A nanobody against the transcription negative regulator ChrR

Target, ChrR from Gammaproteobacteria: MLEQEALLARHQWEPLAEGVFIATLYASGEEGPRAALLHYLPGARVANHLHRGFEHILILHGSQQDGAVTYGVGDLVIHRPGTGHDILSVEGCIALGIWEKPVQF

Starting nanobody (VHH): QLQLVESGGGLVQAGGSMRLSCAASGSISGYIMGWHRQAPGKQRELVAAISSYGTKYDDSVKGRFTISRDNTKNTVYLQMNSLKVEDTAVYYCARAVSFFSDRADYWGQGTQVTVSS

Predicted starting complex, target first:
């Protein structure tokens, strides 16, 4: 299991929302594929956003809620283009995100 | 200290188009960059924001305005189409702290956009 403190220390985190940070692993231009780590502090949420391409989310630590569904460590979630959601993390989480395209809020 | 310099503002007739540019003195990669505007007698409001993760637009400009950037030139753009008189404001470039807040670390001096009927 990856150490949470080591992951947080090894990456350059940028703000996304209150209590939510993103660390880019790669990005292909402004409209192409990208991957990043997402770090939610306890109680943090990302407001509704539109997926313009496929979104793959792998939970590495903690958990996050997508509507009525809770995803925990090891869960791989795939969201199709044209779908939208908002995410809450009550306990906090770190997730790996892989996107075909940037999202729209 | 990051410096942000806006250009491209001016007078335009309603229905017209205008493109604003914001030149940054340092890297904008890895940050949320945004455009805000302040009309006379109103509070400054977010117009659009962009980062590597995604974009956000105020509802009043969706479908009409497009934010973009060129990280190699450290420049952010705002393409404004179908302009309305109510878009008249001073437009500010900013480095935002969140997609969901009007707070910013750095602000430009602003550029006036005036839309006449």
């Amino acid at each position: 299991m990856l150490e949470q403190e080591a992951l947080l220390a090894r990456h350059q985190w940028e703000p996304l929302a209150e209590g939510v940070f993103i660390a880019t692993l790669y990005a292909s231009g402004e409209e192409g594929p990208r991957a990043a780590l997402l770090h939610y502090l306890p109680g943090a949420r990302v407001a509704n956003h539109l997926h313009r391409g496929f979104e793959h989310i792998l939970i590495l630590h903690g958990s996050q809620q997508d509507g009525a569904v809770t995803y925990g460590v090891g869960d791989l979630v795939i969201h199709r283009p044209g779908t939208g959601h908002d995410i809450l993390s009550v306990e906090g989480c770190i997730a790996l995100g892989i996107w075909e395209k940037p999202v729209q809020f | 200290q990051l410096q942000l310099v806006e250009s491209g503002g001016g007078l335009v007739q309603a229905g017209g188009s205008m493109r604003l540019s914001c030149a940054a003195s340092g890297s904008i990669s890895g940050y949320i960059m945004g455009w805000h505007r302040q009309a006379p007698g109103k509070q400054r409001e977010l117009v659009a924001a962009i980062s590597s993760y995604g974009t956000k637009y105020d509802d009043s400009v969706k479908g009409r305005f497009t934010i973009s950037r060129d990280n190699t030139k450290n420049t952010v753009y705002l393409q404004m189409n179908s302009l309305k008189v109510e878009d008249t404001a001073v437009y500010y470039c900013a480095r935002a702290v969140s997609f969901f807040s009007d707070r910013a670390d750095y602000w430009g001096q602003g550029t006036q956009v005036t839309v006449s009927s």

The site is largely hydrophobic, with target Leu16, Ala17, Ile22 and Trp99 on strands and Val103 and Phe105 in a loop. Binder Tyr53, in CDR2, lies against most of these, while Ser98, Phe99 and Phe100 of CDR3 together cover target Leu16, Ala17 and Phe105. Both CDRs form backbone hydrogen bonds with ChrR, and framework Arg69 makes a salt bridge with target Glu30. Residues are numbered sequentially along each chain, not by an antibody scheme.

All structures and outcomes are computed rather than measured, each effect coming from a comparison of predicted interfaces. Every step alters the template, meaning the best design so far, and is judged against it.

1. With S29D, computed binding goes down. Binder Ser29, in CDR1, has no consistent contact with the target, and the variant cannot be placed reliably on ChrR. The change adds a negative charge, but the contacts do not explain the loss. The starting design remains the template.

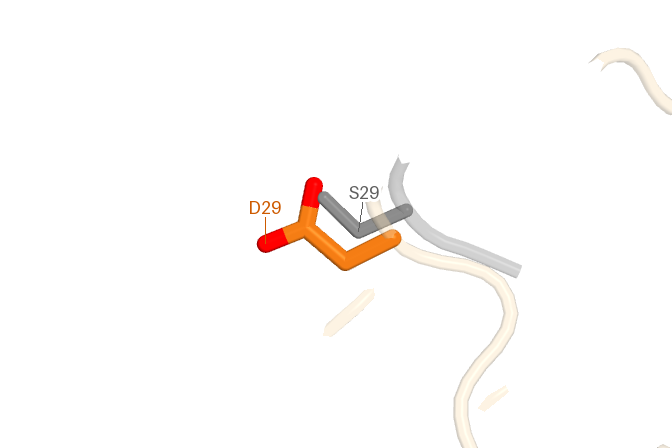
Close-up of S29D, with the old side chain gray and the new one orange; target residues, blue in other close-ups, are too distant to be drawn. Dashes in these pictures mark polar contacts in a single prediction; the description keeps to bonds found in a majority of the models.

2. I32A lowers computed binding. Ile32 of CDR1 rests against target Leu16, and alanine would offer that leucine much less nonpolar surface. This is a plausible cause in this template, though the variant's position is too uncertain to confirm it. The change is dropped.

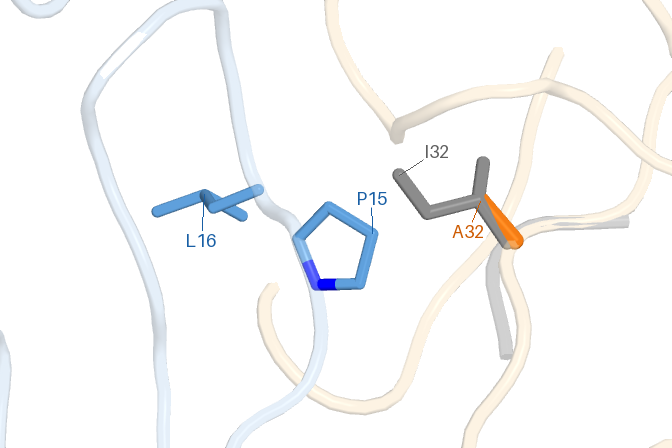
I32A beside target Pro15 and Leu16.

3. Y31F+S98V sends computed binding down. In the template, Tyr31 of CDR1 only grazes target Glu14, and Ser98 of CDR3 sits against target Ala17. Both changes remove a hydroxyl and make the side chain more hydrophobic. No dependable complex emerges, neither change can be blamed separately, and both are discarded.

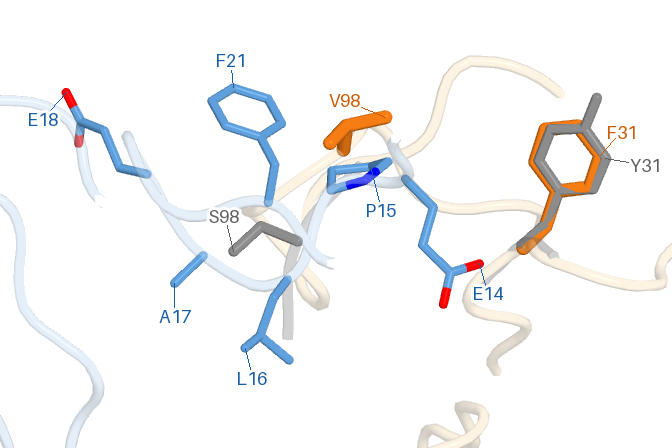
Y31F+S98V laid onto the template's pose, with target Glu14 through Glu18 and Phe21.

4. Under S52R+Y53N, computed binding falls. In CDR2, the backbone of Ser52 hydrogen-bonds to target Arg34, while Tyr53 contacts target Leu16, Ile22, Trp99, Val103 and Phe105. Asparagine probably cannot replace that aromatic surface, and a new arginine near target Arg34 may be repelled. The variant's contacts are uncertain, so either could matter. The template stands.

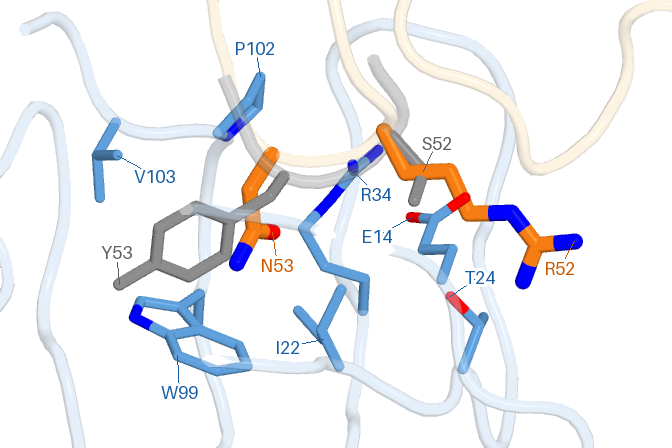
S52R+Y53N laid onto the template's pose, among target residues including Ile22, Arg34, Trp99 and Val103.

5. Y31N raises computed binding. At this CDR1 position, asparagine brushes target Glu14 just as tyrosine does, so the contacts offer no clear reason. A compact polar amide may simply suit the charged edge of the site better than a large ring. Asn31 is carried into the new template.

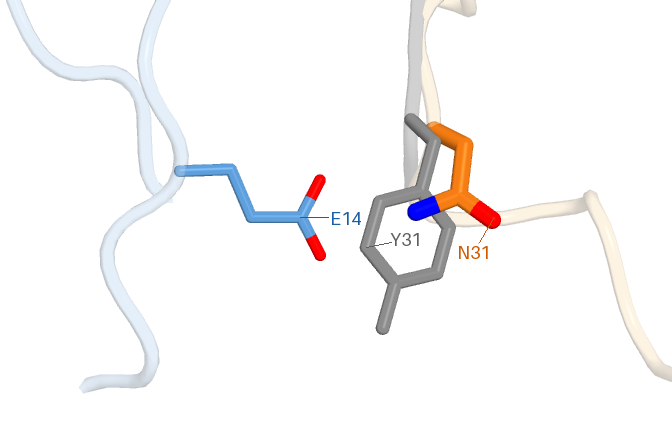
Y31N beside target Glu14.

6. When I32A is made in the Asn31 template, computed binding goes down. Binder Ile32 now touches target Pro15 and Leu16 only lightly, yet shortening it leaves the nanobody without a well-defined placement. Some nonpolar bulk in this region seems useful even when loosely packed. The template keeps Ile32.

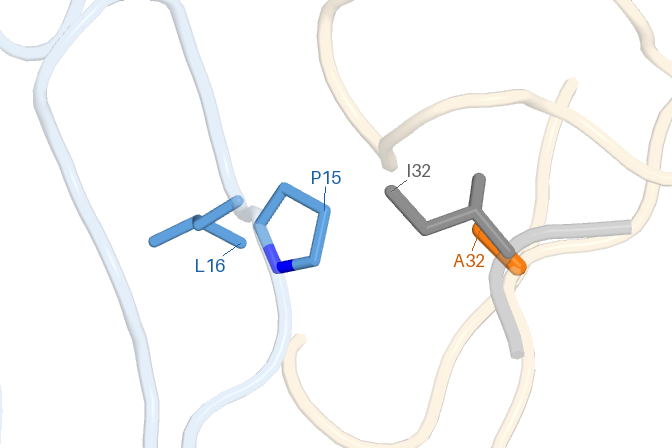
I32A with target Pro15 and Leu16.

7. S51I brings computed binding down. Ser51 of CDR2 makes no lasting contact with ChrR, and no trustworthy contacts can be assigned to its replacement. One possibility is that a larger, branched side chain lacks room in this template. The change is set aside.

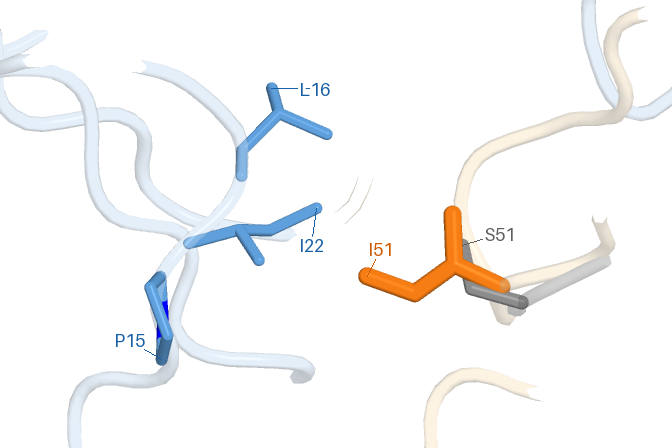
S51I near target Pro15, Leu16 and Ile22.

8. With S98Y, computed binding drops sharply. The small Ser98 of CDR3 fits against target Ala17, next to the backbone hydrogen bond between binder Phe99 and target Leu16. A tyrosine ring may hold the loop away from that strand, although the variant is not modelled firmly enough to show this. Ser98 stays.

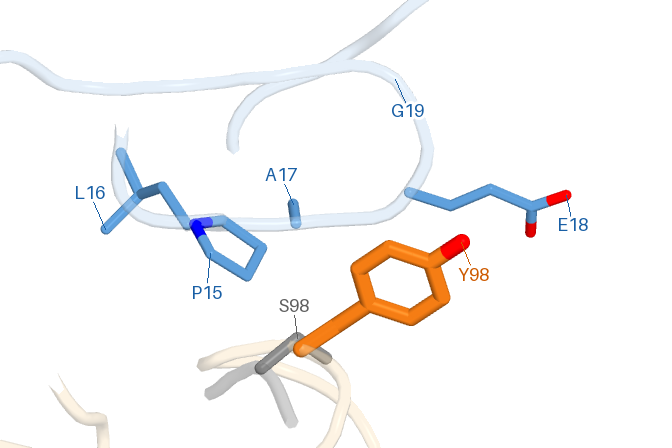
S98Y along target Pro15 through Gly19.

9. K56R+S98G causes a large fall in computed binding. Lys56 of CDR2 leans on target Phe105, and binder Ser98 on target Ala17. Arginine keeps the charge but has a broader tip, whereas glycine removes a side chain and may loosen CDR3. The resulting arrangement is unclear, the two effects cannot be separated, and neither change is kept.

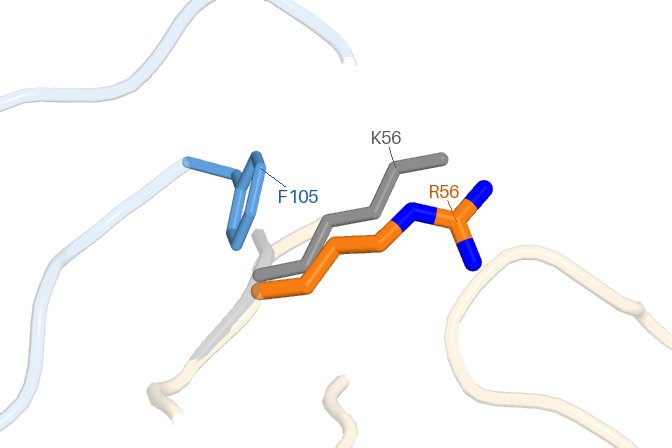
The K56R change beside target Phe105.

10. After Y53W, computed binding goes down steeply. Binder Tyr53 is surrounded by target Leu16, Ile22, Trp99, Val103 and Phe105, and shares a backbone hydrogen bond with that valine. Tryptophan is also aromatic, but it yields no convincing complex, perhaps because its double ring is too wide for the space. The template is unchanged.

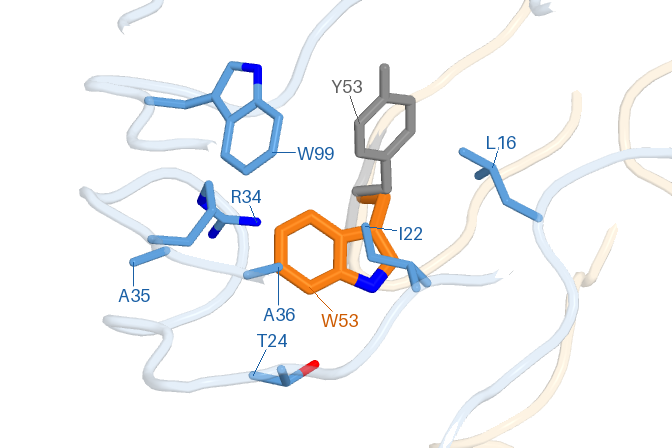
Y53W among target residues including Leu16, Ile22, Thr24, Arg34 and Trp99.

11. G30D+Y53I greatly reduces computed binding. Gly30 of CDR1 is in marginal contact with target Glu14, so aspartate could bring like charges together. At binder position 53, isoleucine is hydrophobic but lacks the reach and flat face of tyrosine. Either may explain why the variant has no settled position, and both are left behind.

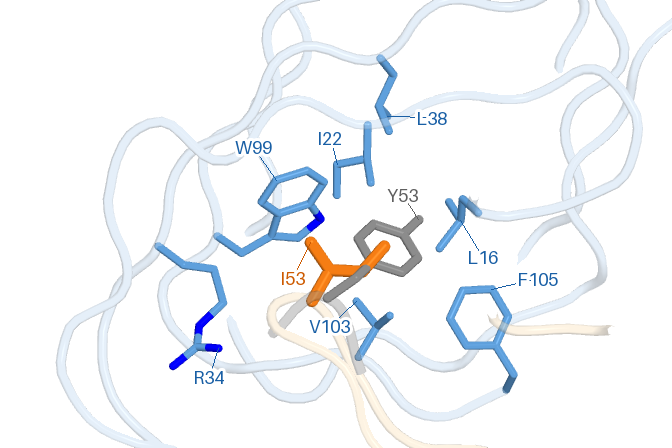
The Y53I change among target residues including Leu16, Ile22, Trp99 and Phe105.

12. For Y53F, computed binding goes down. The binder keeps the ring that lies among the target's hydrophobic residues and loses only its hydroxyl, yet its placement becomes doubtful. The loss is smaller than with tryptophan, suggesting that ring size and hydroxyl both matter. The template's contacts do not reveal the hydroxyl's role, since the hydrogen bond to target Val103 runs between backbones. Tyr53 is retained.

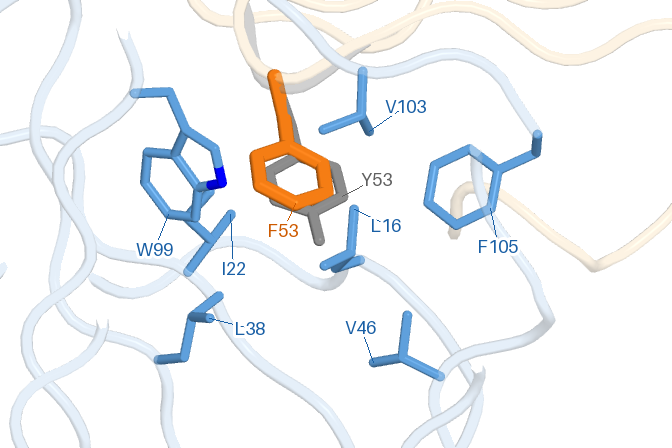
Y53F with target residues including Leu16, Ile22, Trp99, Val103 and Phe105.

13. I32V+F99T takes computed binding far down. Phe99 of CDR3 presses against target Leu16 and Phe105 and pairs its backbone with that leucine, while binder Ile32 merely skims target Pro15 and Leu16. Losing the aromatic ring is the larger chemical alteration, but its share of the fall is unknown, as are the new contacts. The template stays as it is.

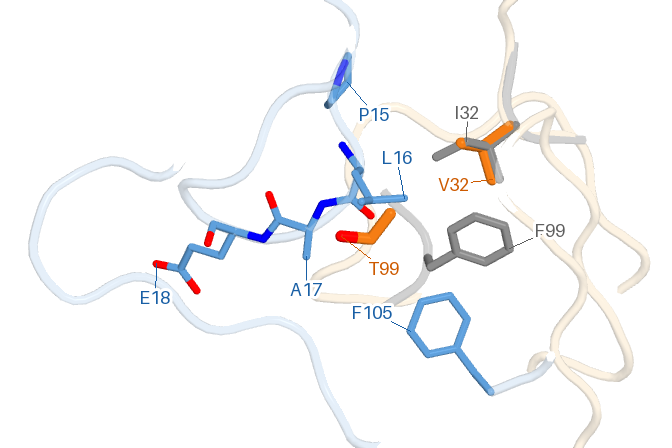
I32V+F99T laid onto the template's pose, with target Pro15 through Glu18 and Phe105.

14. With I32A+S51I, computed binding goes up by a wide margin. The nanobody shifts on the target. Binder Ile51 packs against target Glu14, where serine had no stable partner, and binder Ala32 keeps only a faint contact with target Pro15. Binder Ser52 gives up hydrogen bonds to target Thr24 and Arg34, bonds to target Glu14 through both backbone and side chain, and now rests against Thr24. Binder Tyr53 loses its packing with target Leu16. Each change alone lowers computed binding in this same template (steps 6 and 7), so the gain belongs to the pair. A reasonable inference is that alanine makes room for the new isoleucine, which in turn restores the missing nonpolar bulk. Both enter the template.

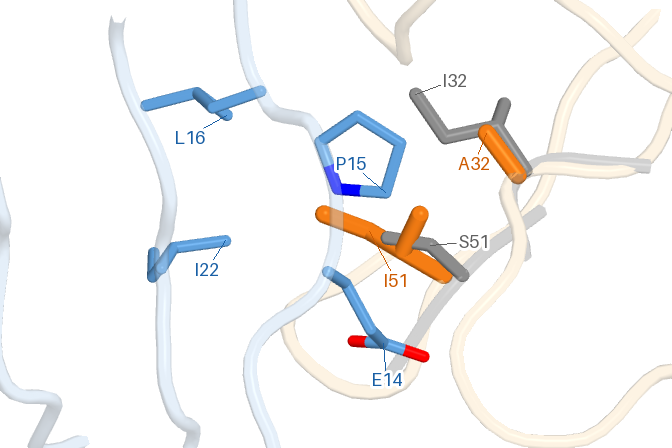
I32A+S51I, with the old binder laid onto the new pose, beside target Glu14, Pro15, Leu16 and Ile22.

15. A32Y+G54Y lowers computed binding severely. Ala32 of CDR1 just reaches target Pro15, and Gly54 of CDR2 just reaches target Arg34. Large rings might crowd binder Ile51 or distort a loop that relies on glycine's flexibility. The variant has no reliable fit, the cause cannot be assigned to one change, and both are rejected.

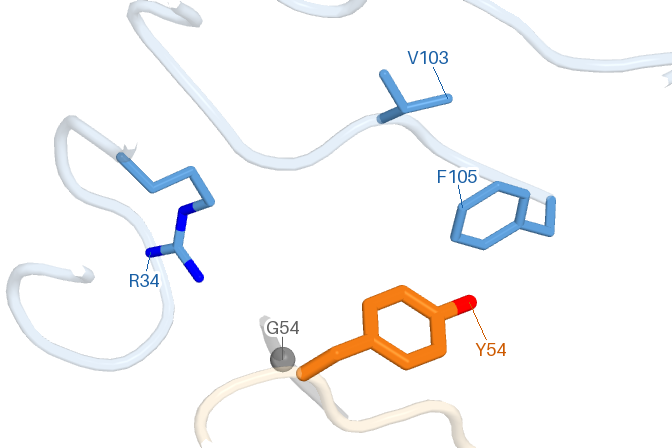
The G54Y change laid onto the template's pose, near target Arg34, Val103 and Phe105.

16. On the reversal N31Y, computed binding goes down a long way. Binder Asn31 has only glancing contacts with target Glu14 and Pro15, and restoring tyrosine leaves the complex poorly defined. Such slight contacts do not account for the size of the fall, but its direction agrees with step 5. Asn31 remains.

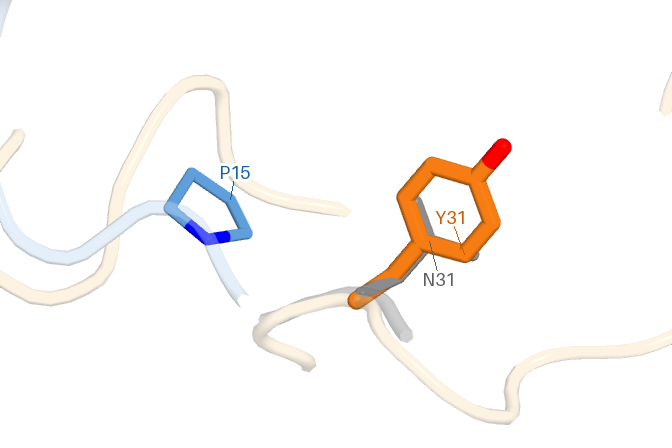
N31Y laid onto the template's pose, beside target Pro15.

17. F100I moves computed binding up. Phe100 of CDR3 contacts target Leu16, Ala17, Val46 and Phe105. Isoleucine keeps the packing with Leu16 and Phe105 and the backbone hydrogen bond to Leu16, while letting go of Ala17 and Val46. No added contact explains the gain; a smaller, beta-branched residue may favor the extended backbone that pairs with the target strand. Ile100 joins the template.

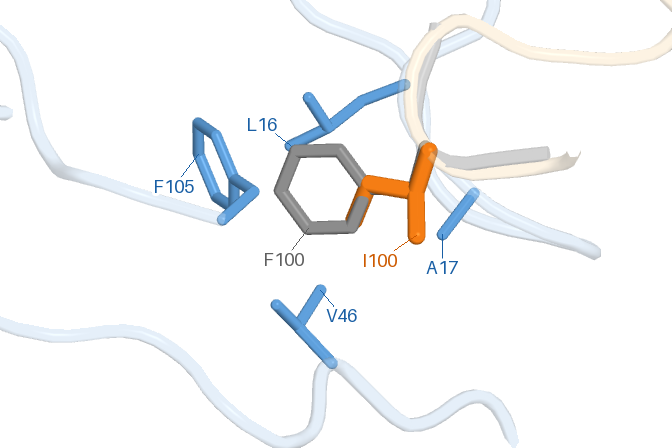
F100I with target Leu16, Ala17, Val46 and Phe105.

The best design carries Y31N+I32A+S51I+F100I. Its computed binding is far above that of the starting nanobody, and its interface is predicted with confidence.

Final nanobody: QLQLVESGGGLVQAGGSMRLSCAASGSISGNAMGWHRQAPGKQRELVAAIISYGTKYDDSVKGRFTISRDNTKNTVYLQMNSLKVEDTAVYYCARAVSFISDRADYWGQGTQVTVSS

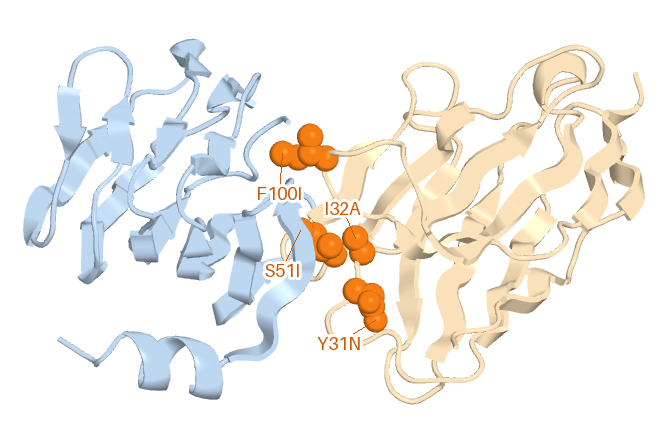
The whole final complex, with the target pale blue, the binder pale orange and the side chains that differ from the start as orange spheres.

The predictions favor a binder that follows the target strand from Glu14 to Ala17 and covers the hydrophobic patch beside it. In CDR3, Phe99 makes backbone hydrogen bonds with target Pro15 and Leu16, and Ile100 with Leu16. Both side chains pack against target Leu16 and Phe105, with isoleucine preferred to phenylalanine at position 100. Binder Ser98, small and polar, lies against target Pro15 and Ala17. Every variant replacing it fares worse, though only tyrosine is tested alone.

In CDR2, the predictions favor tyrosine at position 53 over phenylalanine or tryptophan. In the final complex it contacts target Ile22, Arg34, Trp99, Pro102 and Phe105, its backbone hydrogen-bonds to target Thr24 and Arg34, and its hydroxyl bonds to the backbone of target Val103. Target Glu14 is the polar anchor, met by nonpolar packing from binder Ile51, hydrogen bonds from Ser52 and a salt bridge from Arg69, which originally pairs with target Glu30.

In CDR1, the predictions favor a compact polar residue, asparagine, at position 31, and alanine at 32 only together with isoleucine at 51. They weigh against making either half of that exchange alone, replacing Tyr53, or placing aspartate at binder position 29 or tyrosine at 31 or 98. Large rings at 32 and 54 and loss of the ring at 99 also look unfavorable, though that evidence comes only from paired changes.